Side-chain edits in a minibinder designed against Cmr5

The starting design is a helical minibinder of 74 residues, modelled against a largely helical surface of the CRISPR type III-B/RAMP module-associated protein Cmr5. All structures and binding changes described here are computed, not measured in the laboratory.

Target sequence: MKTAHEKLASGRWQKLGLCEQLGNIGSEVNRVLHWKDKNKKNFENAVVRTLELFDLTLKDKRWQGRLREVARAREVFLDAVLGDKEYKTSLKDLERYFFYFAYCARQKSSCSES

Starting binder sequence: MTYEEIKEKREELKEQLRKYEGPEFAGGLLDLFRKEKKASPEKRDKYLDLAIKLITGEIPATKEKIKEQIKKIE

The predicted pose of the binder on its target:
Amino acid sequence: MKTAHEKLASGRWQKLGLCEQLGNIGSEVNRVLHWKDKNKKNFENAVVRTLELFDLTLKDKRWQGRLREVARAREVFLDAVLGDKEYKTSLKDLERYFFYFAYCARQKSSCSES
Amino acid sequence: MTYEEIKEKREELKEQLRKYEGPEFAGGLLDLFRKEKKASPEKRDKYLDLAIKLITGEIPATKEKIKEQIKKIE
């Protein structure tokens, strides 16, 4: 199950645009929400994978000057996962938030891209 | 990093936010999504469009520019 993330870490991630990267992070947030209260090991693995993808985006030099908001999103995610209540954003709210970036990726790919 | 390491390093991870360059504005993109959630259908698309332009870099993410864009929506 980690093979796709390992391949993304090995160079394919840098070929994705920012909205695509955030959309992929959103897929992992969805898995975190899915396993919450159902399977502790799967929940924890999904949290780790989510942070791995955040880290890959935060290391991508193409996004310099825009990474503060990505880092904020990571902080909000951790707050929701660990229950600190510093932000008023649930995991369900974050899933909706990341959905918009997946939507953006489809639009920014333009009508000419297959 | 393991899940247990994440919990142990929670404060260190919060500190990393300060190391990232870029403007910080009132709740950032999350604040725009909260406004979009409460807005009329016409304004929702405008808030979403603003959020996308900020994250892609089409619009400079300064507090002044963001406030200007929000005024145009509201």

The binder's first helix runs along target Val48, Leu51, Leu78 and Leu82 and forms salt bridges with target Glu75, Asp84 and Glu86. The following loop sets binder Tyr20 against target Leu58, Leu67, Arg68 and Ala71. The second and third helices cover the target's aromatic residues Tyr97, Tyr100 and Phe101. Each step edits the best binder so far, called the reference, and is compared with it.

Step 1. With arginine 10 to alanine in the first helix, the predicted affinity of the binder for the target falls. Arg10 forms salt bridges with target Glu75 and Asp84 and lies against Leu78 and Leu82, whereas alanine reaches only Leu78. Binder Lys14 picks up a bridge to target Asp84, apparently too little to compensate. The starting design remains the reference.

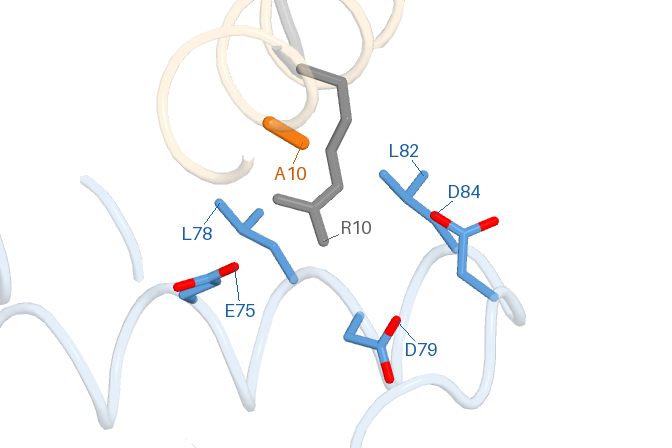
Arginine 10 to alanine near target Glu75, Leu78, Leu82 and Asp84, with the old side chain gray, the new one orange and target residues blue. The close-ups each come from a single predicted structure, whose polar contacts are dashed; the description keeps to bonds found in a majority of the models.

Step 2. The variant combining glutamate 21 to lysine, glutamate 24 to aspartate and phenylalanine 25 to lysine shows a gain in predicted affinity. Loop positions 21 and 24 only graze target Arg68 afterwards. Position 25, in the second helix, gives up its contact with target Glu69, while binder Leu30 gains one with target Arg72. These contacts do not readily explain the gain, and no single edit can be credited. All three are carried forward.

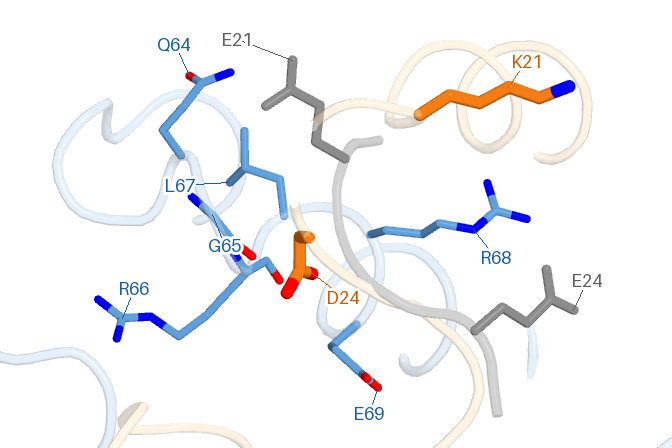
Glutamate 24 to aspartate and glutamate 21 to lysine near target Arg66, Arg68 and Glu69, with the old binder laid onto the new pose.

Step 3. Alanine 26 to leucine, together with aspartate 45 to glutamate, is predicted to make the binder stick more tightly. Ala26 in the second helix has no lasting contact, but leucine reaches target Arg72, Ala73, Val76 and Tyr97. Position 45 in the third helix loses a marginal contact with target Tyr100, and the pose shifts. Filling a largely nonpolar site is a plausible cause, although the edits are not separated here. Both enter the reference.

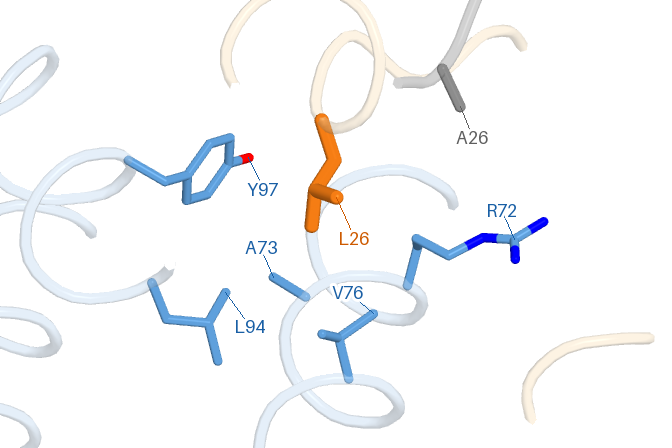
Alanine 26 to leucine near target Arg72, Ala73, Val76 and Tyr97, with the old binder laid onto the new pose.

Step 4. With methionine 1 to tyrosine, leucine 48 to arginine and aspartate 49 to alanine, predicted affinity falls sharply. Tyr1 gains contact with target Leu51 and a hydrogen bond to Asp55, and position 49 loses only a faint contact. In the third helix, however, Leu48 rests against target Phe99, Tyr100 and Tyr103, while arginine leaves these rings and brings its positive charge near target Arg96. That exchange is the likeliest cause. None of the edits is kept.

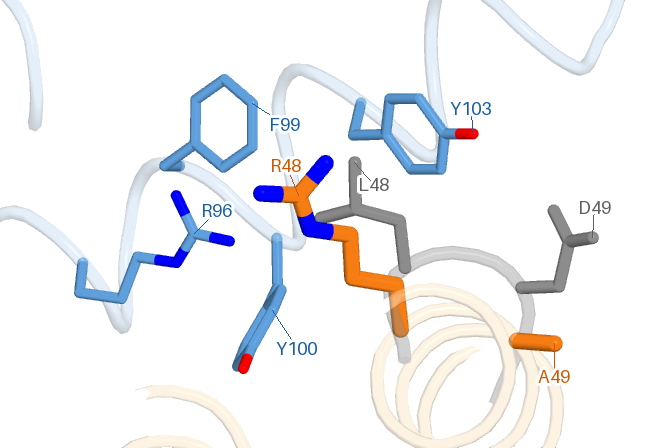
Leucine 48 to arginine and aspartate 49 to alanine near target Arg96, Phe99, Tyr100 and Tyr103.

Step 5. The arginine 10 to isoleucine variant shows a large loss of predicted affinity and is dropped. Isoleucine preserves the contacts with target Leu78 and Leu82 but cannot pair with Glu75 or Asp84, which suggests that nonpolar contact alone is insufficient here.

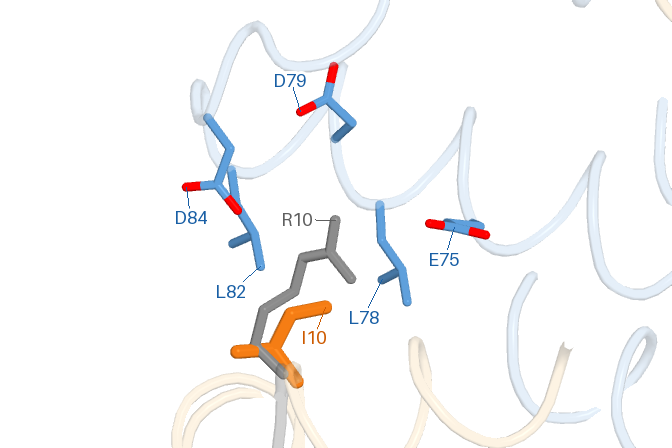
Arginine 10 to isoleucine near target Glu75, Leu78, Leu82 and Asp84.

Step 6. Put simply, leucine 29 to valine makes the modelled binder stick much less tightly. From the second helix, Leu29 spans target Tyr97, Tyr100 and Phe101, but the shorter valine touches only Tyr97. Binder Glu36 also loses its hydrogen bond to target Tyr100. Leucine's reach seems necessary to cover this cluster, and it is retained.

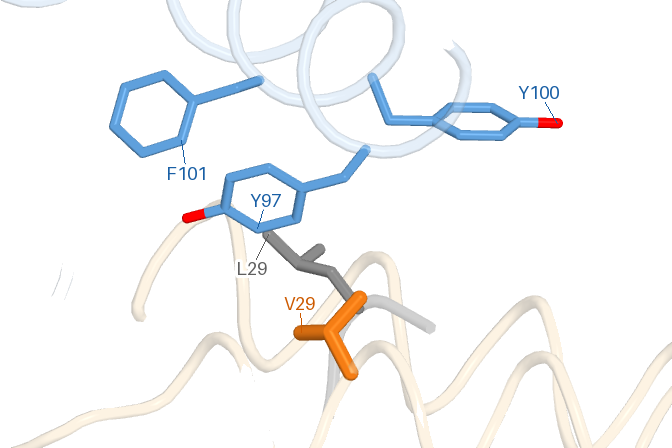
Leucine 29 to valine beside target Tyr97, Tyr100 and Phe101.

Step 7. With isoleucine 55 to serine in the third helix, predicted affinity drops steeply. Isoleucine contacts target Tyr100, Phe101 and Cys104. Serine keeps only Phe101 of these and adds a backbone hydrogen bond with target Arg66, while binder Leu29 loses target Tyr100 and Phe101. A small polar group probably leaves this nonpolar surface poorly covered. The reference stands.

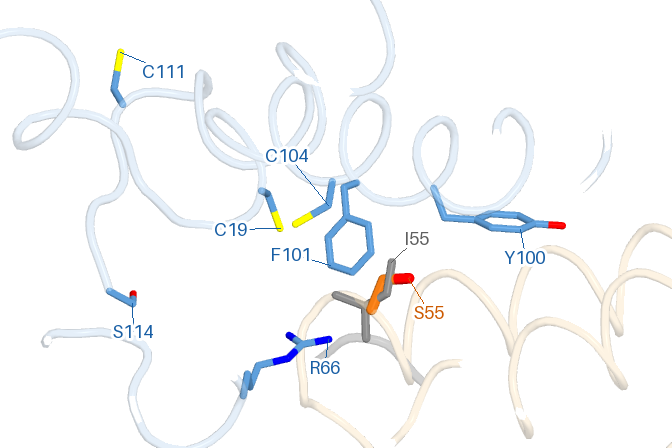
Isoleucine 55 to serine near target Arg66, Tyr100, Phe101 and Cys104.

Step 8. The variant with isoleucine 6 to phenylalanine, leucine 29 to tyrosine and arginine 44 to aspartate shows a large predicted loss. Position 6 keeps target Val48 and Leu51, and Asp44 removes a like-charge approach to target Arg96. Tyr29, however, leaves the target's aromatic cluster for Glu69. A poor fit at position 29 would agree with step 6, but the other edits may contribute. All three are discarded.

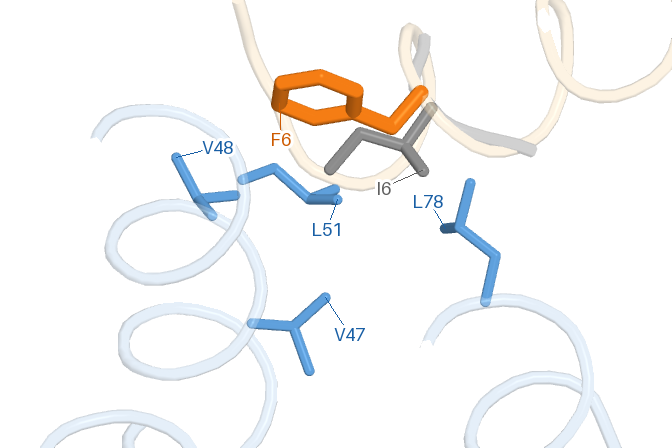
Isoleucine 6 to phenylalanine near target Val47, Val48, Leu51 and Leu78.

Step 9. Lysine 21 to tyrosine is predicted to make the binder hold much less tightly. Lysine merely brushes target Arg68, whereas tyrosine lies against Arg68 and Arg72. The pose shifts, binder Leu13 loses target Leu78, and binder Leu17 loses its contact and backbone hydrogen bond with target Arg68. The new loop contacts appear to come at the first helix's expense, and lysine stays.

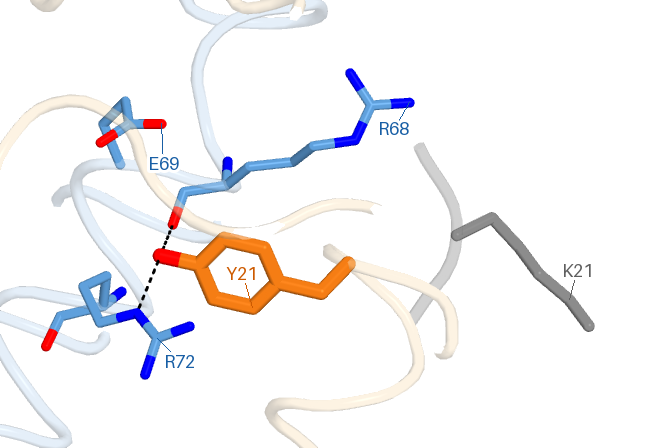
Lysine 21 to tyrosine near target Arg68, Glu69 and Arg72, with the old binder laid onto the new pose.

Step 10. With leucine 26 to methionine and isoleucine 52 to methionine, computed affinity falls sharply. Met26 touches the same target residues as leucine, and Met52 in the third helix keeps target Tyr103 and Cys104 while trading Gln107 for Tyr100. Binder Leu29 loses target Tyr100 and Phe101. The flexible methionines may disturb neighbouring packing, though their effects cannot be separated. Neither is kept.

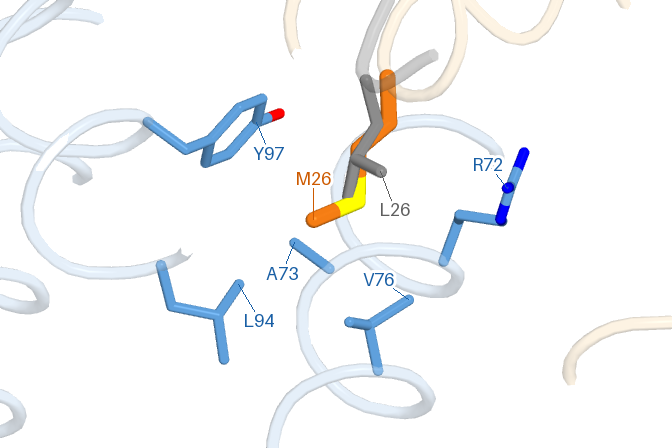
Leucine 26 to methionine near target Arg72, Ala73, Val76 and Tyr97.

Step 11. The leucine 26 to serine variant loses predicted affinity and is set aside. Serine makes none of leucine's contacts with target Arg72, Ala73, Val76 and Tyr97. The pose shifts, and binder Asp24 loses a salt bridge to target Arg72. This single edit supports the inference that Leu26 contributes to the gain in step 3.

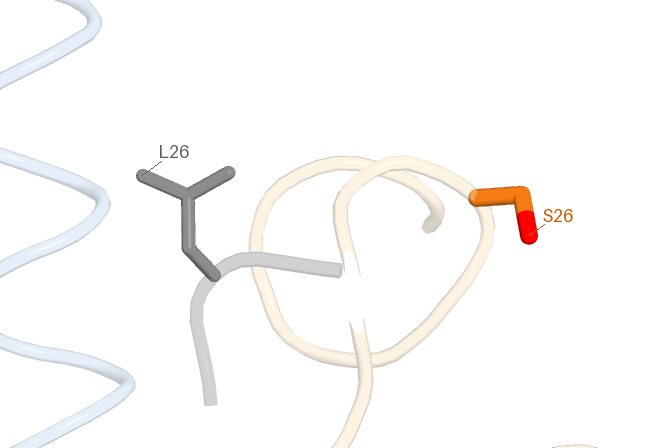
Leucine 26 to serine, with the old binder laid onto the new pose and no target residue close enough to be drawn.

Step 12. With arginine 44 to tyrosine in the third helix, predicted affinity falls a long way. Arg44 sits near the like-charged target Arg96, which tyrosine only skims, so the local change does not explain the result. The cause may be indirect, since binder Leu26 loses target Val76 and binder Leu29 loses target Tyr100. Arginine is retained.

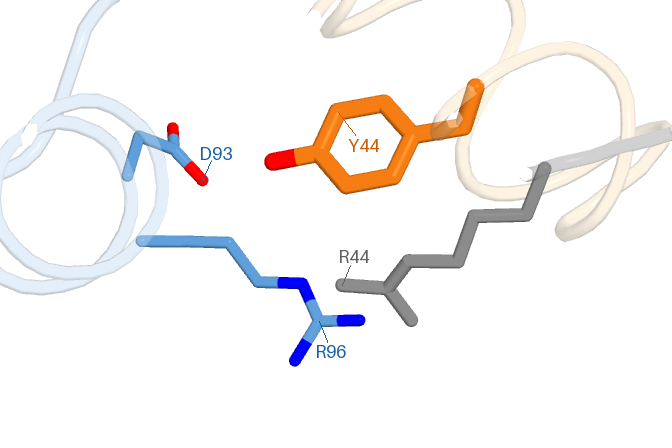
Arginine 44 to tyrosine near target Asp93 and Arg96, with the old binder laid onto the new pose.

Step 13. The arginine 10 to asparagine variant shows a large predicted loss and is not kept. Asparagine still meets target Leu78 and Leu82, but it is short and neutral, and both salt bridges disappear. Alanine, isoleucine and asparagine share this deficit, which points to a need for a long, positive side chain facing target Glu75 and Asp84.

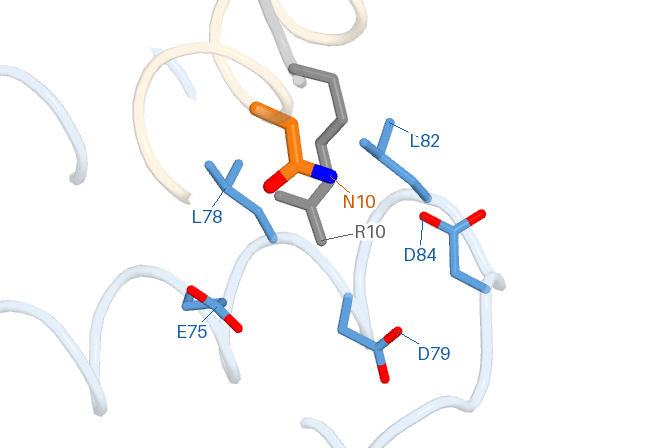
Arginine 10 to asparagine near target Glu75, Leu78, Leu82 and Asp84.

Step 14. Put simply, aspartate 49 to glycine leaves the modelled binder sticking about as before. Aspartate makes only glancing contact with target Tyr103, and glycine has no steady partner, so this third-helix side chain seems to contribute little. The reference keeps aspartate.

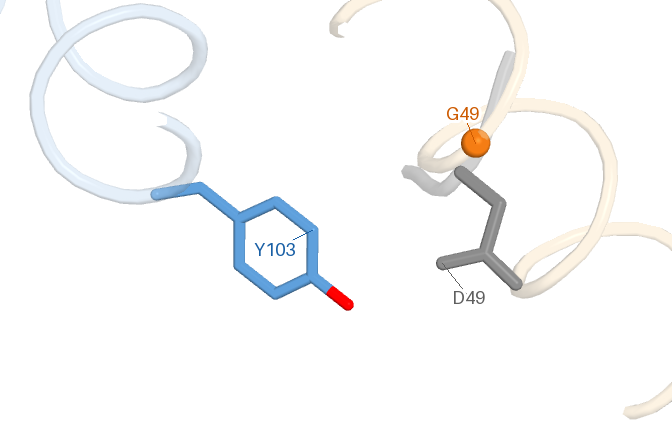
Aspartate 49 to glycine beside target Tyr103.

Step 15. With leucine 26 to tryptophan, predicted affinity drops steeply. Tryptophan touches the same target residues, Arg72, Ala73, Val76 and Tyr97, but binder Leu29 loses target Tyr100 and Phe101, as in step 10. The bulky ring may hold the second helix away from the aromatic cluster. Leucine stays.

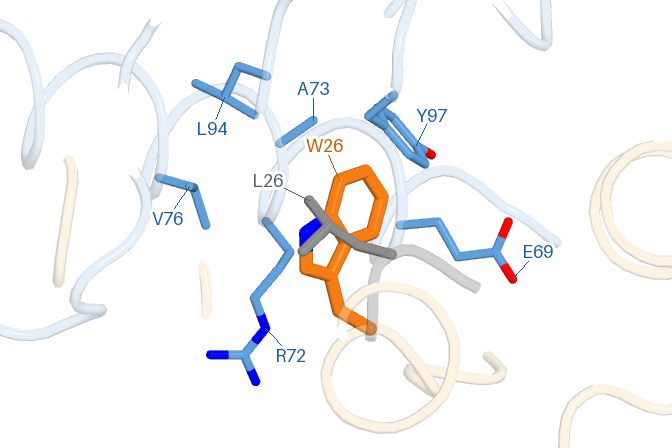
Leucine 26 to tryptophan near target Arg72, Ala73, Val76 and Tyr97.

Step 16. The glutamine 16 to threonine variant is roughly at parity in predicted affinity and is not adopted. Either residue forms a hydrogen bond from the first helix to target Arg74, which probably explains the tolerance. Binder Asp24 loses contact with target Glu69, as in many weaker variants, so that change alone is unlikely to account for their predicted losses.

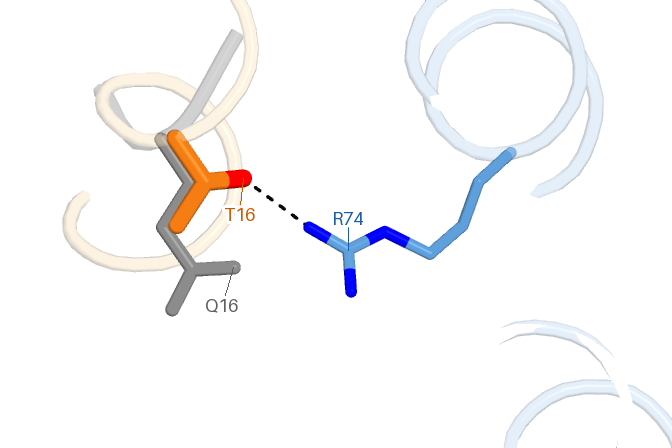
Glutamine 16 to threonine beside target Arg74.

Step 17. Phenylalanine 33 to serine is predicted to make the binder stick more tightly. In the second helix, Phe33 lies against target Asp93, Arg96 and Tyr100. Serine keeps the latter two and adds a backbone hydrogen bond with Tyr100. Binder Leu32 now also reaches that ring, and binder Lys25 gains a backbone hydrogen bond with target Glu69. Removing bulk may let the helix settle closer. This variant becomes the reference.

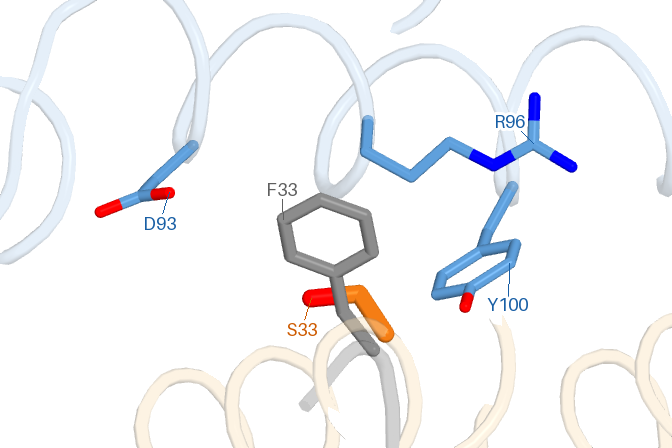
Phenylalanine 33 to serine near target Asp93, Arg96 and Tyr100.

Step 18. With aspartate 24 to glutamate, predicted affinity stays about where it was. In the loop, Asp24 pairs with target Arg72 but lies near the like-charged Glu69. The longer glutamate avoids that approach and bridges to both target Arg68 and Arg72. The extra pairing brings no evident benefit, perhaps because water competes for these charges. Aspartate is retained.

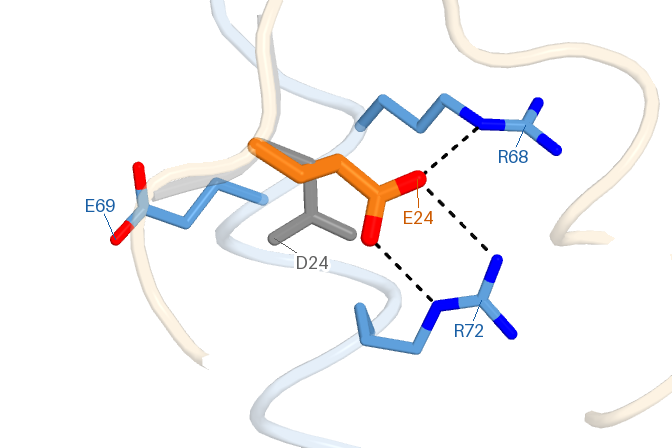
Aspartate 24 to glutamate near target Arg68, Glu69 and Arg72.

Step 19. The isoleucine 55 to glutamate variant loses predicted affinity and is discarded. Glutamate keeps target Phe101, gives up Tyr100 and Cys104, and brings negative charge near target Glu69. Binder Leu29 also loses target Phe101. Together with the serine result, this suggests that position 55 needs a nonpolar side chain.

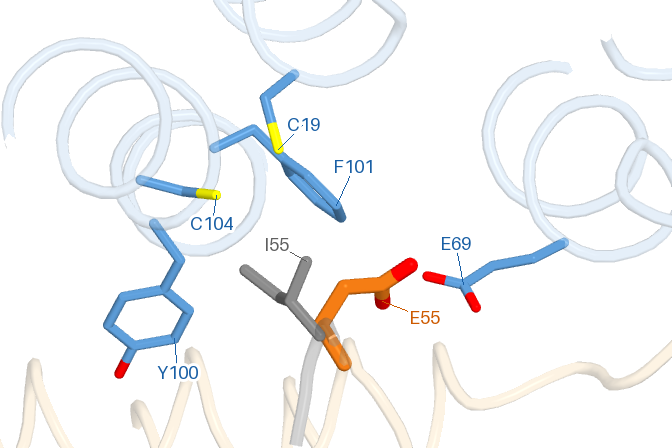
Isoleucine 55 to glutamate near target Glu69, Tyr100, Phe101 and Cys104.

The best design overall is the reference from step 17, which has a confidently modelled interface and is predicted to bind far better than the start. It carries glutamate 21 to lysine, glutamate 24 to aspartate, phenylalanine 25 to lysine, alanine 26 to leucine, phenylalanine 33 to serine and aspartate 45 to glutamate.

Final binder sequence: MTYEEIKEKREELKEQLRKYKGPDKLGGLLDLSRKEKKASPEKREKYLDLAIKLITGEIPATKEKIKEQIKKIE

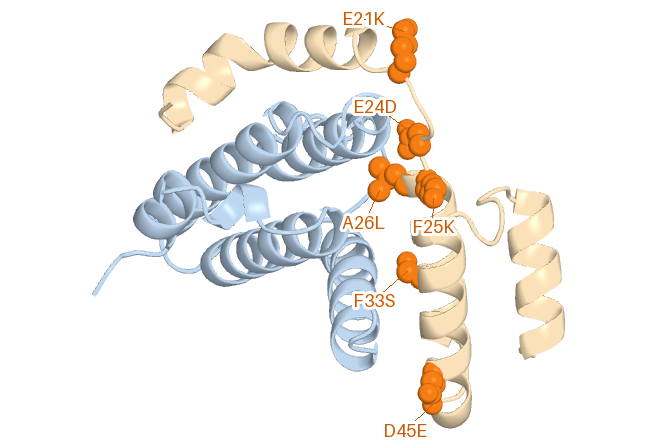
The whole final complex, with the target pale blue, the binder pale orange and side chains that differ from the start as orange spheres.

Against this target, the predictions favor arginine at binder position 10, where one side chain pairs with target Glu75 and Asp84 and covers Leu78 and Leu82. They also favor medium-sized aliphatic side chains on the second and third helices: Leu26 against target Val76 and Tyr97, and Leu29 and Ile55 over the aromatic cluster around target Tyr100 and Phe101. Binder Leu48 and Ile52 probably belong to this group, although they are edited only in combination. A small serine is preferred to phenylalanine at position 33, while positions 16, 24 and 49 tolerate the single replacements tried.

The predictions disfavor removing the charge at position 10, and shrinking, enlarging or adding polarity to the aliphatic group in the ways tested. They also disfavor tyrosine at the peripheral positions 21 and 44, where a new contact or the relief of a like-charge pair comes with lost packing elsewhere in the interface.